# Substitutions in a minibinder against holo-[acyl-carrier-protein] synthase

The target is holo-[acyl-carrier-protein] synthase from Mycoplasmoides gallisepticum, an enzyme that transfers phosphopantetheine from coenzyme A to acyl carrier protein. The site lies mainly on strands near the two ends of its chain, where hydrophobic side chains sit among polar and charged ones.

Target sequence: MIIGVGIDVVSIDRFQAKKSDEFIKKLLTEHEQNKYKTVIGESNQNIFLAIRWSLKEAIFKALKTWDEFTQLEIRKIHGAYECSLNEKIKLHLSISHEGQRLVAMAVAERI

The binder has 69 residues, with an N-terminal loop and two helices.

Starting sequence: DFLERIFLRFDYSPELEEELRESYRVLERYIKEFRRENKEDFSEESRKFMKELEKFKKFLERLLSFFQQ

Predicted structure:
Amino acid sequence: MIIGVGIDVVSIDRFQAKKSDEFIKKLLTEHEQNKYKTVIGESNQNIFLAIRWSLKEAIFKALKTWDEFTQLEIRKIHGAYECSLNEKIKLHLSISHEGQRLVAMAVAERI
Amino acid sequence: DFLERIFLRFDYSPELEEELRESYRVLERYIKEFRRENKEDFSEESRKFMKELEKFKKFLERLLSFFQQ
């Protein structure tokens, strides 16, 4: 049963100047930070950060809840983005980007 | 692509309906702006992105159709 939907749109180039340790620790869990450290190139880093920001923003909108970004952990499994909350809520994530434009959608479903 | 495979069942609330309508307005405005800014751009990348935006829009329209009584 769907309980919420969220959409977030961002410009990827916003993240060119958002790579301080403080920002990274506010946005990313430790697991995500370990993944981030393996990303090669500033453009790919911008995309990595934009994806996590926009998916987490979309999730908060879908849940009607604002919390710290580190309460959410985005994983890419078999080419799809996933985020596990608990056994009662399933999150469905979709993202698309072209050039500097990125759109993310999150659908919250009660199991 | 979960947008086409998800079962459309709602735990209806006025808050959910308002959230869906706001998300639709945001997306619709974004699509309008993208079309205006890319009116002469026929690249494959721009067409693919517009196609994805239209999929999101159609998904929201399907959800909103359940509130029309």

All structures and binding effects described here, however plausible, are computed and have not been measured. Each mutant is made from, and compared with, the parent sequence, meaning the best design up to that point. Substitutions are always in the binder.

## F2M and I6W

In the binder's loop, Phe2 rests against target His92, Leu93, Ser94 and Val107, and Ile6 against target Ile2 and His92. The mutant ranks worse and cannot be placed reliably on the target. Either the loss of the Phe2 ring or crowding by tryptophan could be responsible.

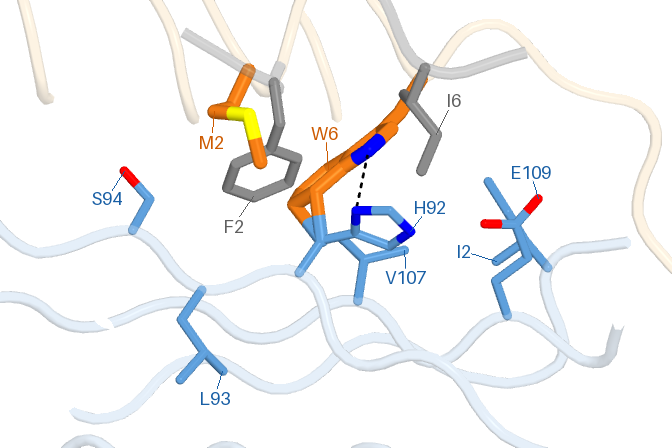
F2M and I6W near target Ile2, His92, Leu93, Ser94 and Val107, with old side chains gray, new ones orange and target residues blue. Only one of the repeated predictions is pictured each time, with dashes for its possible hydrogen bonds; the text follows the consensus of the predictions, so the two can differ.

## Y30F and F49M

Tyr30 in helix 1 touches target Val9, while Phe49 in helix 2 spans target Ser96, His97, Glu98, Arg101 and Val103. Predicted affinity is lower, and the binding mode is uncertain. Methionine may cover this broad patch less well than a flat ring, although its effect is not isolated.

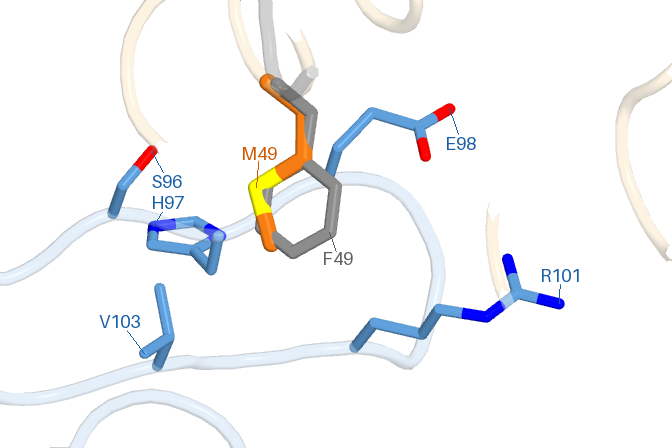
F49M beside target Ser96, His97, Glu98, Arg101 and Val103.

## F7W and E19Q

Loop residue Phe7 has no persistent target contact. Glu19 in helix 1 hydrogen-bonds to the backbone of target Val5 and forms a salt bridge with target Lys64. The ranking is essentially unchanged, and the parent sequence stays. Trp7 only grazes target Ile2. Gln19 loses the salt bridge but hydrogen-bonds to the target backbone at Val5 and Lys61, which may compensate.

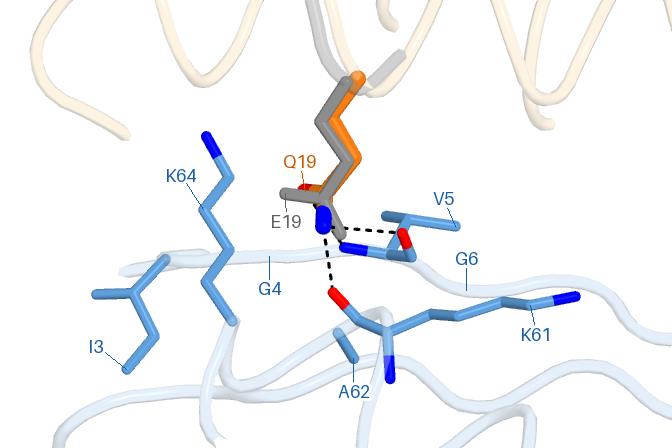
E19Q with target Gly4, Val5, Lys61 and Lys64.

## L27F and N38Y

Both positions lie in helix 1, where Leu27 brushes target Ile7 and Asn38 scarcely reaches target Arg101. The pair is computed to be unfavorable. No dependable bound structure emerges, so a lack of room for the added rings is only a possibility.

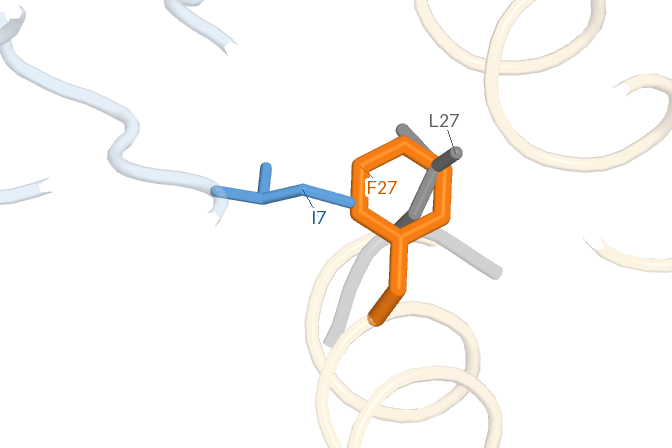
L27F next to target Ile7.

## E19Q and F56P

The substitution of Glu19, partner of target Val5 and Lys64, now accompanies one at Phe56, which lies in helix 2 against target Ser94, Val103 and Met105. The modelled interface deteriorates, leaving the binder's position unresolved. Proline is the likelier cause, since it removes a large hydrophobic side chain and cannot donate a helical hydrogen bond.

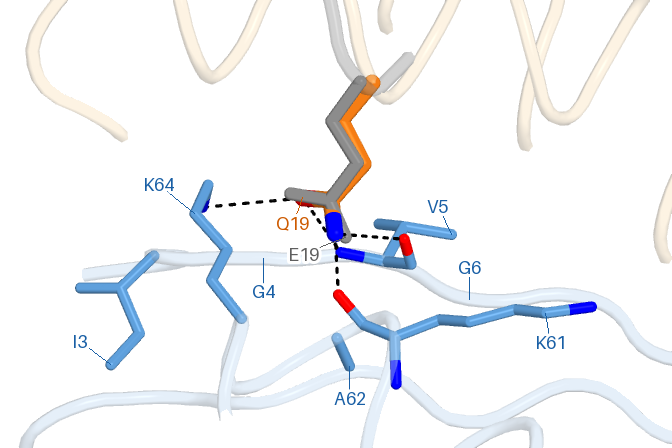
E19Q among target Val5, Lys61, Ala62 and Lys64.

## D11L and L63F

Asp11 in the loop contacts target Met1 and pairs with the charge of target Arg110. Leu63 in helix 2 lightly touches target Ile2 and Val5. This mutant ranks worse and has no trustworthy placement. Leucine cannot keep the salt bridge, but the added bulk at position 63 may also matter.

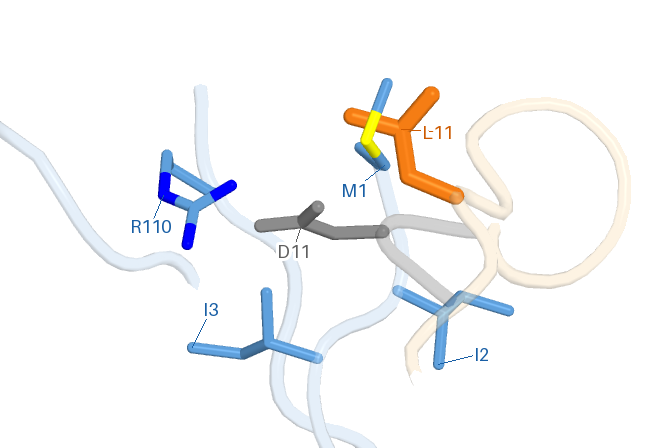
D11L, overlaid on the pose of the parent sequence, near target Met1, Ile2, Ile3 and Arg110.

## F2H and L16M

Phe2 covers the patch around target His92 and Val107, and Leu16 in helix 1 skims target Ile2, Ile3, Gly4 and Lys64. The substitutions lower the predicted affinity, and the new contacts cannot be assigned. Histidine, smaller and more polar than phenylalanine, may suit the partly hydrophobic patch poorly.

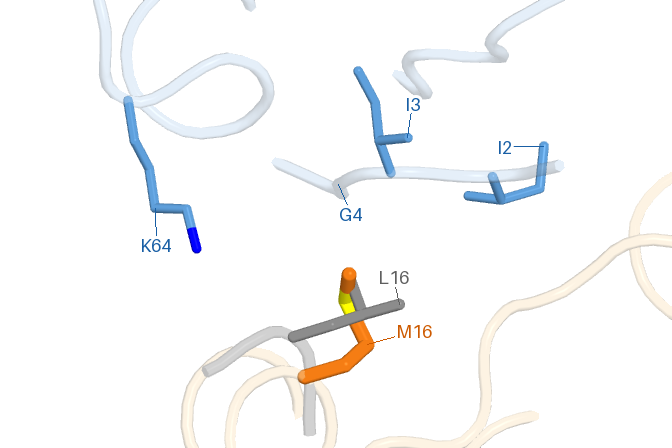
L16M beside target Ile2, Ile3, Gly4 and Lys64.

## I6L and Y30F

One substitution moves a branch in Ile6, which touches target Ile2 and His92. The other removes the hydroxyl of Tyr30, beside target Val9. Together they are computed to be unfavorable. The bound arrangement is uncertain, so contacts offer no explanation.

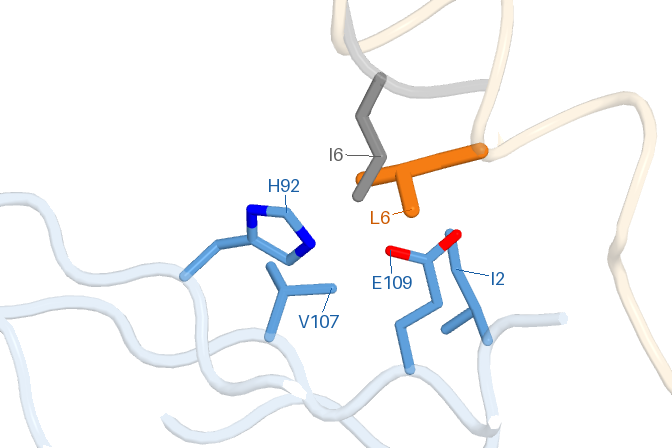
I6L, superposed on the pose of the parent sequence, with target Ile2, His92, Val107 and Glu109.

## Y30F and F34Y

This pair shifts a hydroxyl one turn along helix 1, from Tyr30, on target Val9, to Phe34, on target Arg101. The modelled interface improves, and the mutant becomes the parent sequence. Phe30 now reaches target Arg101 and Val103 as well as Val9. Tyr34 stays against Arg101 and hydrogen-bonds to target Glu98, while binder Phe56 gains contact with target Ile95. A plain ring plausibly suits the valines and a hydroxyl the charged edge, but neither substitution can be credited alone.

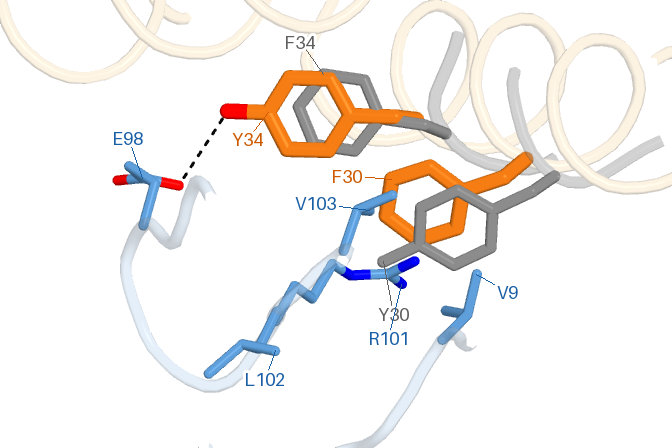
Y30F and F34Y with target Val9, Glu98, Arg101 and Val103.

## I6L and F56M

Ile6 contacts target Ile2 and His92, and Phe56 now lies over target Ser94, Ile95, Val103 and Met105. Predicted affinity is much higher, and both substitutions are carried forward. Leu6 retains target His92, Met56 retains target Ser94, Ile95 and Met105, and binder Leu60 newly meets Met105. Flexible methionine may let helix 2 settle better on the strands. I6L appeared earlier in an unfavorable pair, which hints at a role for Met56 without isolating it.

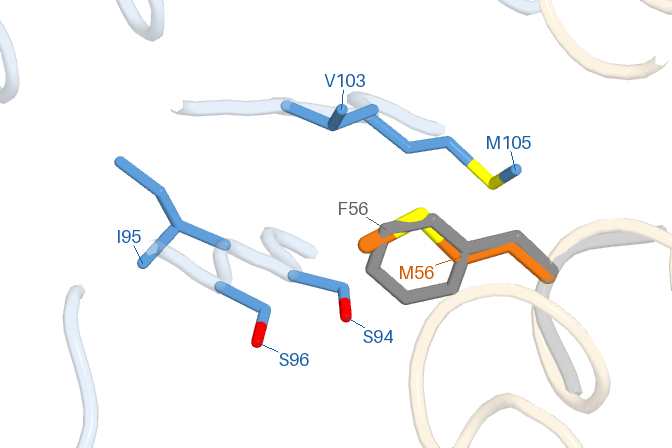
F56M over target Ser94, Ile95, Ser96, Val103 and Met105.

## R9N and M56A

Loop residue Arg9 shares a backbone hydrogen bond with target Ile2, and Met56 touches target Ser94, Ile95 and Met105. The mutant ranks far worse, with no well-defined complex. Asparagine could in principle keep a backbone bond, so suspicion falls on the space that alanine would leave empty.

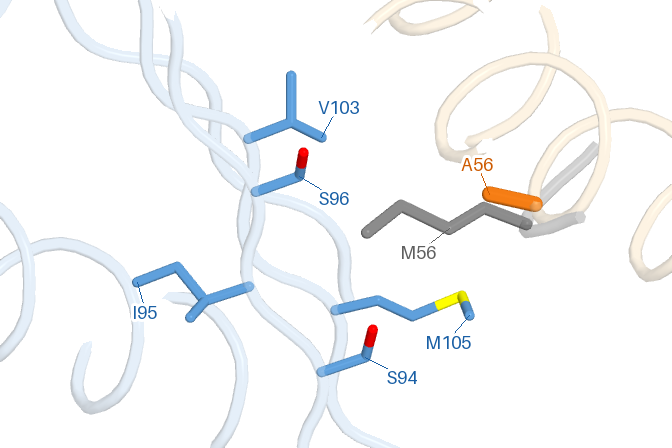
M56A near target Ser94, Ile95 and Met105.

## L16E and L53M

Leu16 lies loosely against target Ile2, Ile3 and Gly4, while Leu53 in helix 2 rests on target Val103. The combination is computed to be strongly unfavorable, and its geometry is unreliable. Placing a carboxylate beside nonpolar residues is probably costly, though Met53 may contribute.

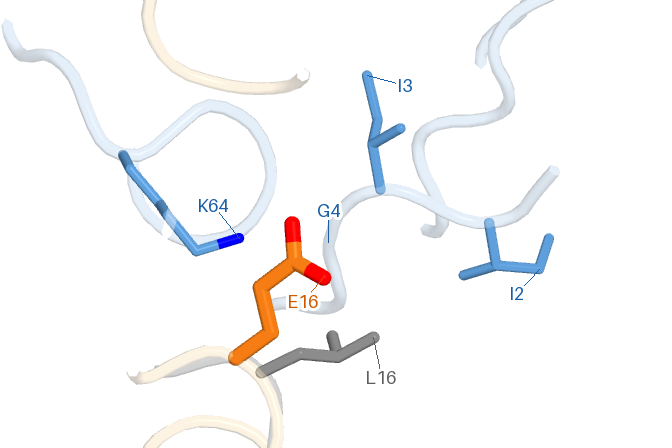
L16E alongside target Ile2, Ile3, Gly4 and Lys64.

## E37R and M56I

Glu37 in helix 1 forms a salt bridge with target Arg101, and Met56 covers target Ser94, Ile95 and Met105. Predicted affinity is far lower, and the binder finds no convincing position. Arginine would replace charge attraction with repulsion, and β-branched isoleucine lacks the reach of methionine. Either could explain the loss.

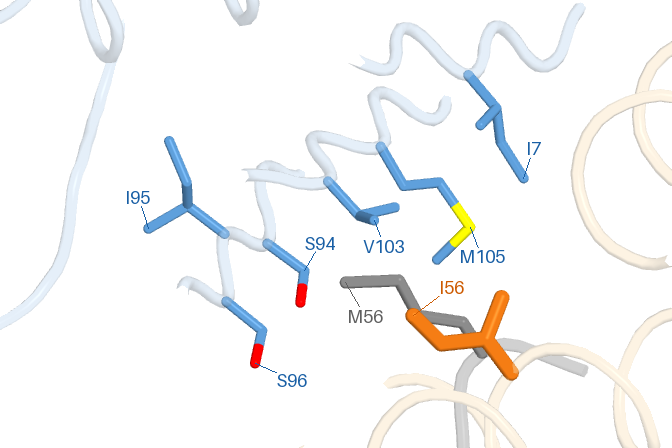
M56I with target Ile7, Ser94, Ile95, Val103 and Met105.

## F49Y and L53E

Phe49 contacts target Ser96, His97, Glu98 and Arg101, and Leu53, a turn away, contacts target Val103. The modelled interface deteriorates sharply and yields no dependable contacts. A charge facing valine is a likely liability, and the effect of the tyrosine hydroxyl cannot be separated from it.

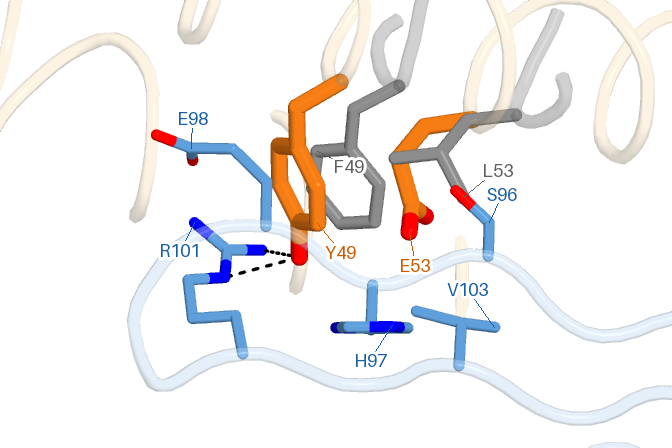
F49Y and L53E beside target Ser96, His97, Glu98, Arg101 and Val103.

## F2L and F59M

Phe2 lies on target His92, Leu93, Ser94 and Val107, and Phe59 in helix 2 on target Met105 and Val107. Without these two rings, the binder ranks much worse. Leu2 keeps only His92 and Met59 only Met105, so neither reaches Val107. Binder Leu16 gains target Gly4, but binder Glu19 loses its contacts with Gly4 and Val5, including the hydrogen bond. The rings may therefore help to seat the whole binder.

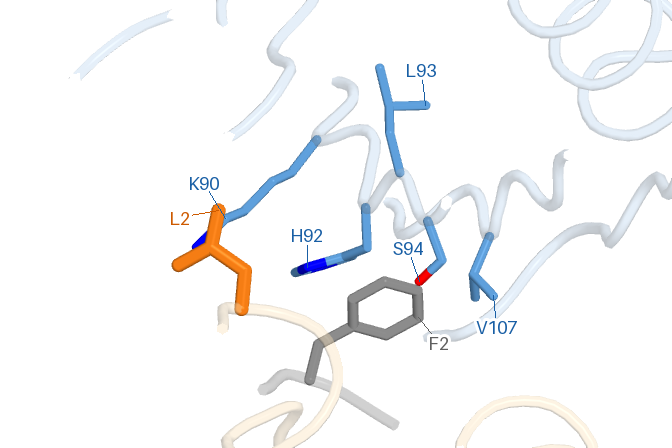
F2L near target His92, Leu93, Ser94 and Val107.

## L20A and E45G

Leu20 in helix 1 presses against target Val5, and Glu45 in helix 2 just reaches target Glu98. The pair is computed to be favorable and enters the parent sequence. Ala20 and Gly45 make only marginal contact with those same residues. Elsewhere, binder Asp11 regains its salt bridge with target Arg110, and binder Leu16 meets target Gly4. Binder Asp41 no longer sits near the like charge of target Glu98, although binder Tyr34 loses its hydrogen bond to that residue and binder Glu19 its contact with Gly4. Reduced repulsion and a small repositioning may together account for the gain.

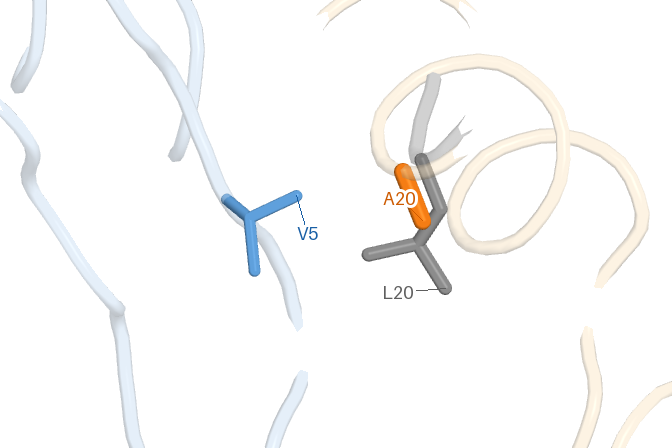
L20A next to target Val5.

## S46Q and K57R

In helix 2, Ser46 grazes target Glu98, and Lys57 has no lasting target contact. Predicted affinity is about the same, so neither substitution is kept. Gln46 lies against Glu98 with no evident benefit, and Arg57 still has no steady partner.

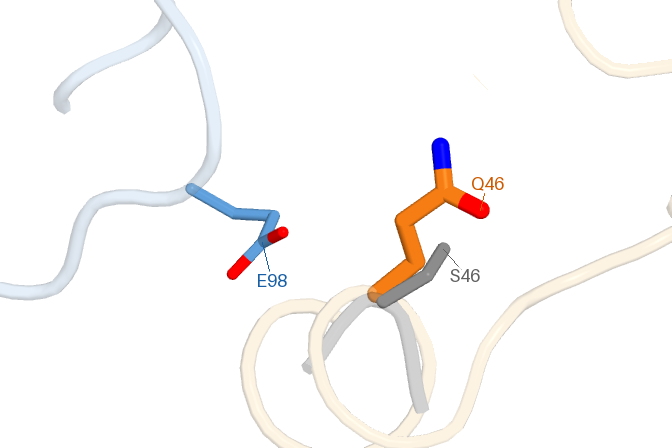
S46Q beside target Glu98.

## E19Q and S46E

Glu19 engages the target's Val5 backbone and Lys64 side chain, and Ser46 borders target Glu98. The pair is computed to be roughly neutral and is not retained. Gln19 hydrogen-bonds to the target backbone at Val5, Lys61 and Ala62, and Glu46 contacts Glu98. The new bonds may offset the loss of the salt bridges from binder positions 19 and 11.

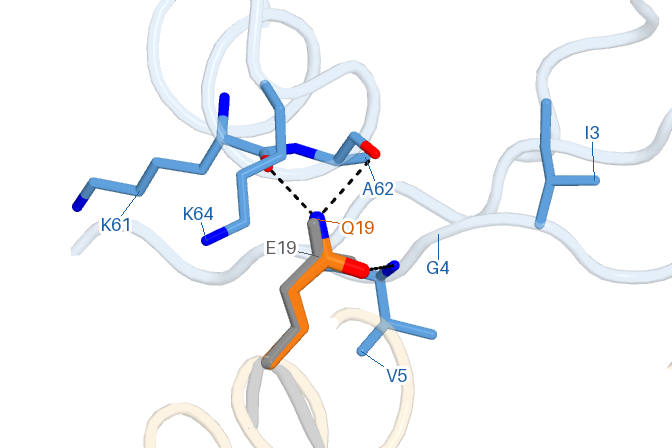
E19Q near target Val5, Lys61, Ala62 and Lys64.

## E19Q and E52D

Glu19, beside target Val5 and Lys64, again becomes an amide, while Glu52, which touches target Ser96 from helix 2, is shortened. The mutant ranks about level with the parent sequence, which stays in place. Gln19 again bonds to the target backbone at Val5, Lys61 and Ala62, and Asp52 adds a hydrogen bond to Ser96. Such bonds may gain little because they replace bonds to water.

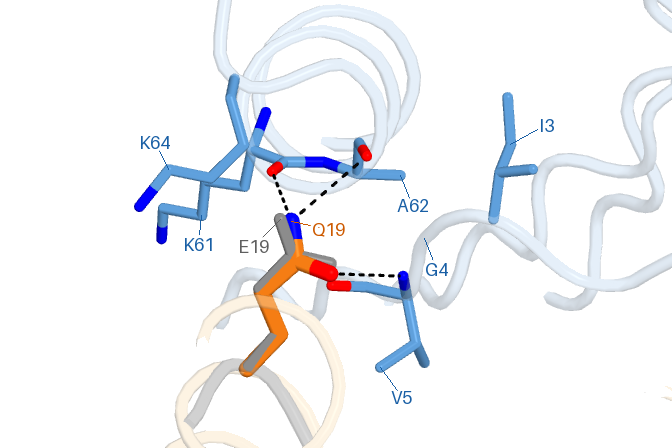
E19Q with target Gly4, Val5, Lys61, Ala62 and Lys64.

## The design carrying I6L, L20A, Y30F, F34Y, E45G and F56M

The best design combines these six substitutions. It ranks far better than the starting sequence, and its interface is predicted with confidence.

Final sequence: DFLERLFLRFDYSPELEEEARESYRVLERFIKEYRRENKEDFSEGSRKFMKELEKMKKFLERLLSFFQQ

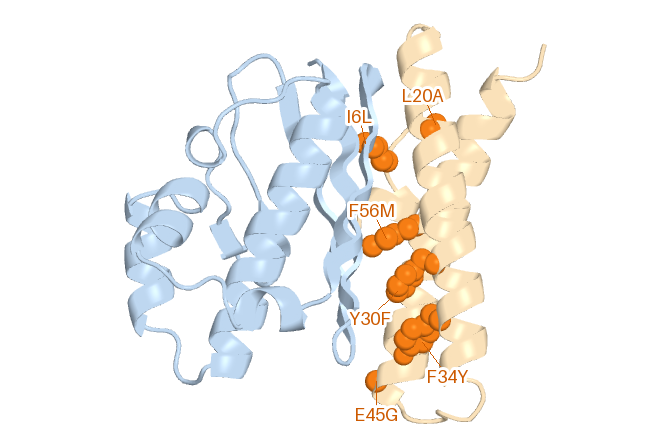
The final complex, with the target pale blue, the binder pale orange and side chains that differ from the start as orange spheres.

## What the target wants from a binder

The predictions favor hydrophobic cover of the target's strands. Binder Phe2 and Leu6 lie around target His92, Phe49 spans target Ser96 to Glu98, and Leu53, Met56, Phe59 and Leu60 together cover target Val103, Met105 and Val107. Phenylalanine appears preferable at positions 2, 49 and 59, and a long, flexible side chain at 56. On helix 1, the favored design has leucine at 16 and 27, phenylalanine at 30 and tyrosine at 34. Small residues at 20 and 45 are favored as a pair.

Polar contacts border this surface. The backbone of binder Arg9 bonds to target Ile2, and binder Asp11, Glu19 and Glu37 pair with target Arg110, Lys64 and Arg101, respectively. Glutamine serves about equally well at 19, and extra contacts from 46 or 52 bring no clear predicted gain.

The predictions argue against acidic residues at 16 or 53, a positive charge at 37, and proline, alanine or isoleucine at 56. Because every mutant carries two substitutions, these preferences for single positions remain inferences, and they can depend on context: I6L and Y30F rank worse together in the starting sequence, yet both belong to the best design.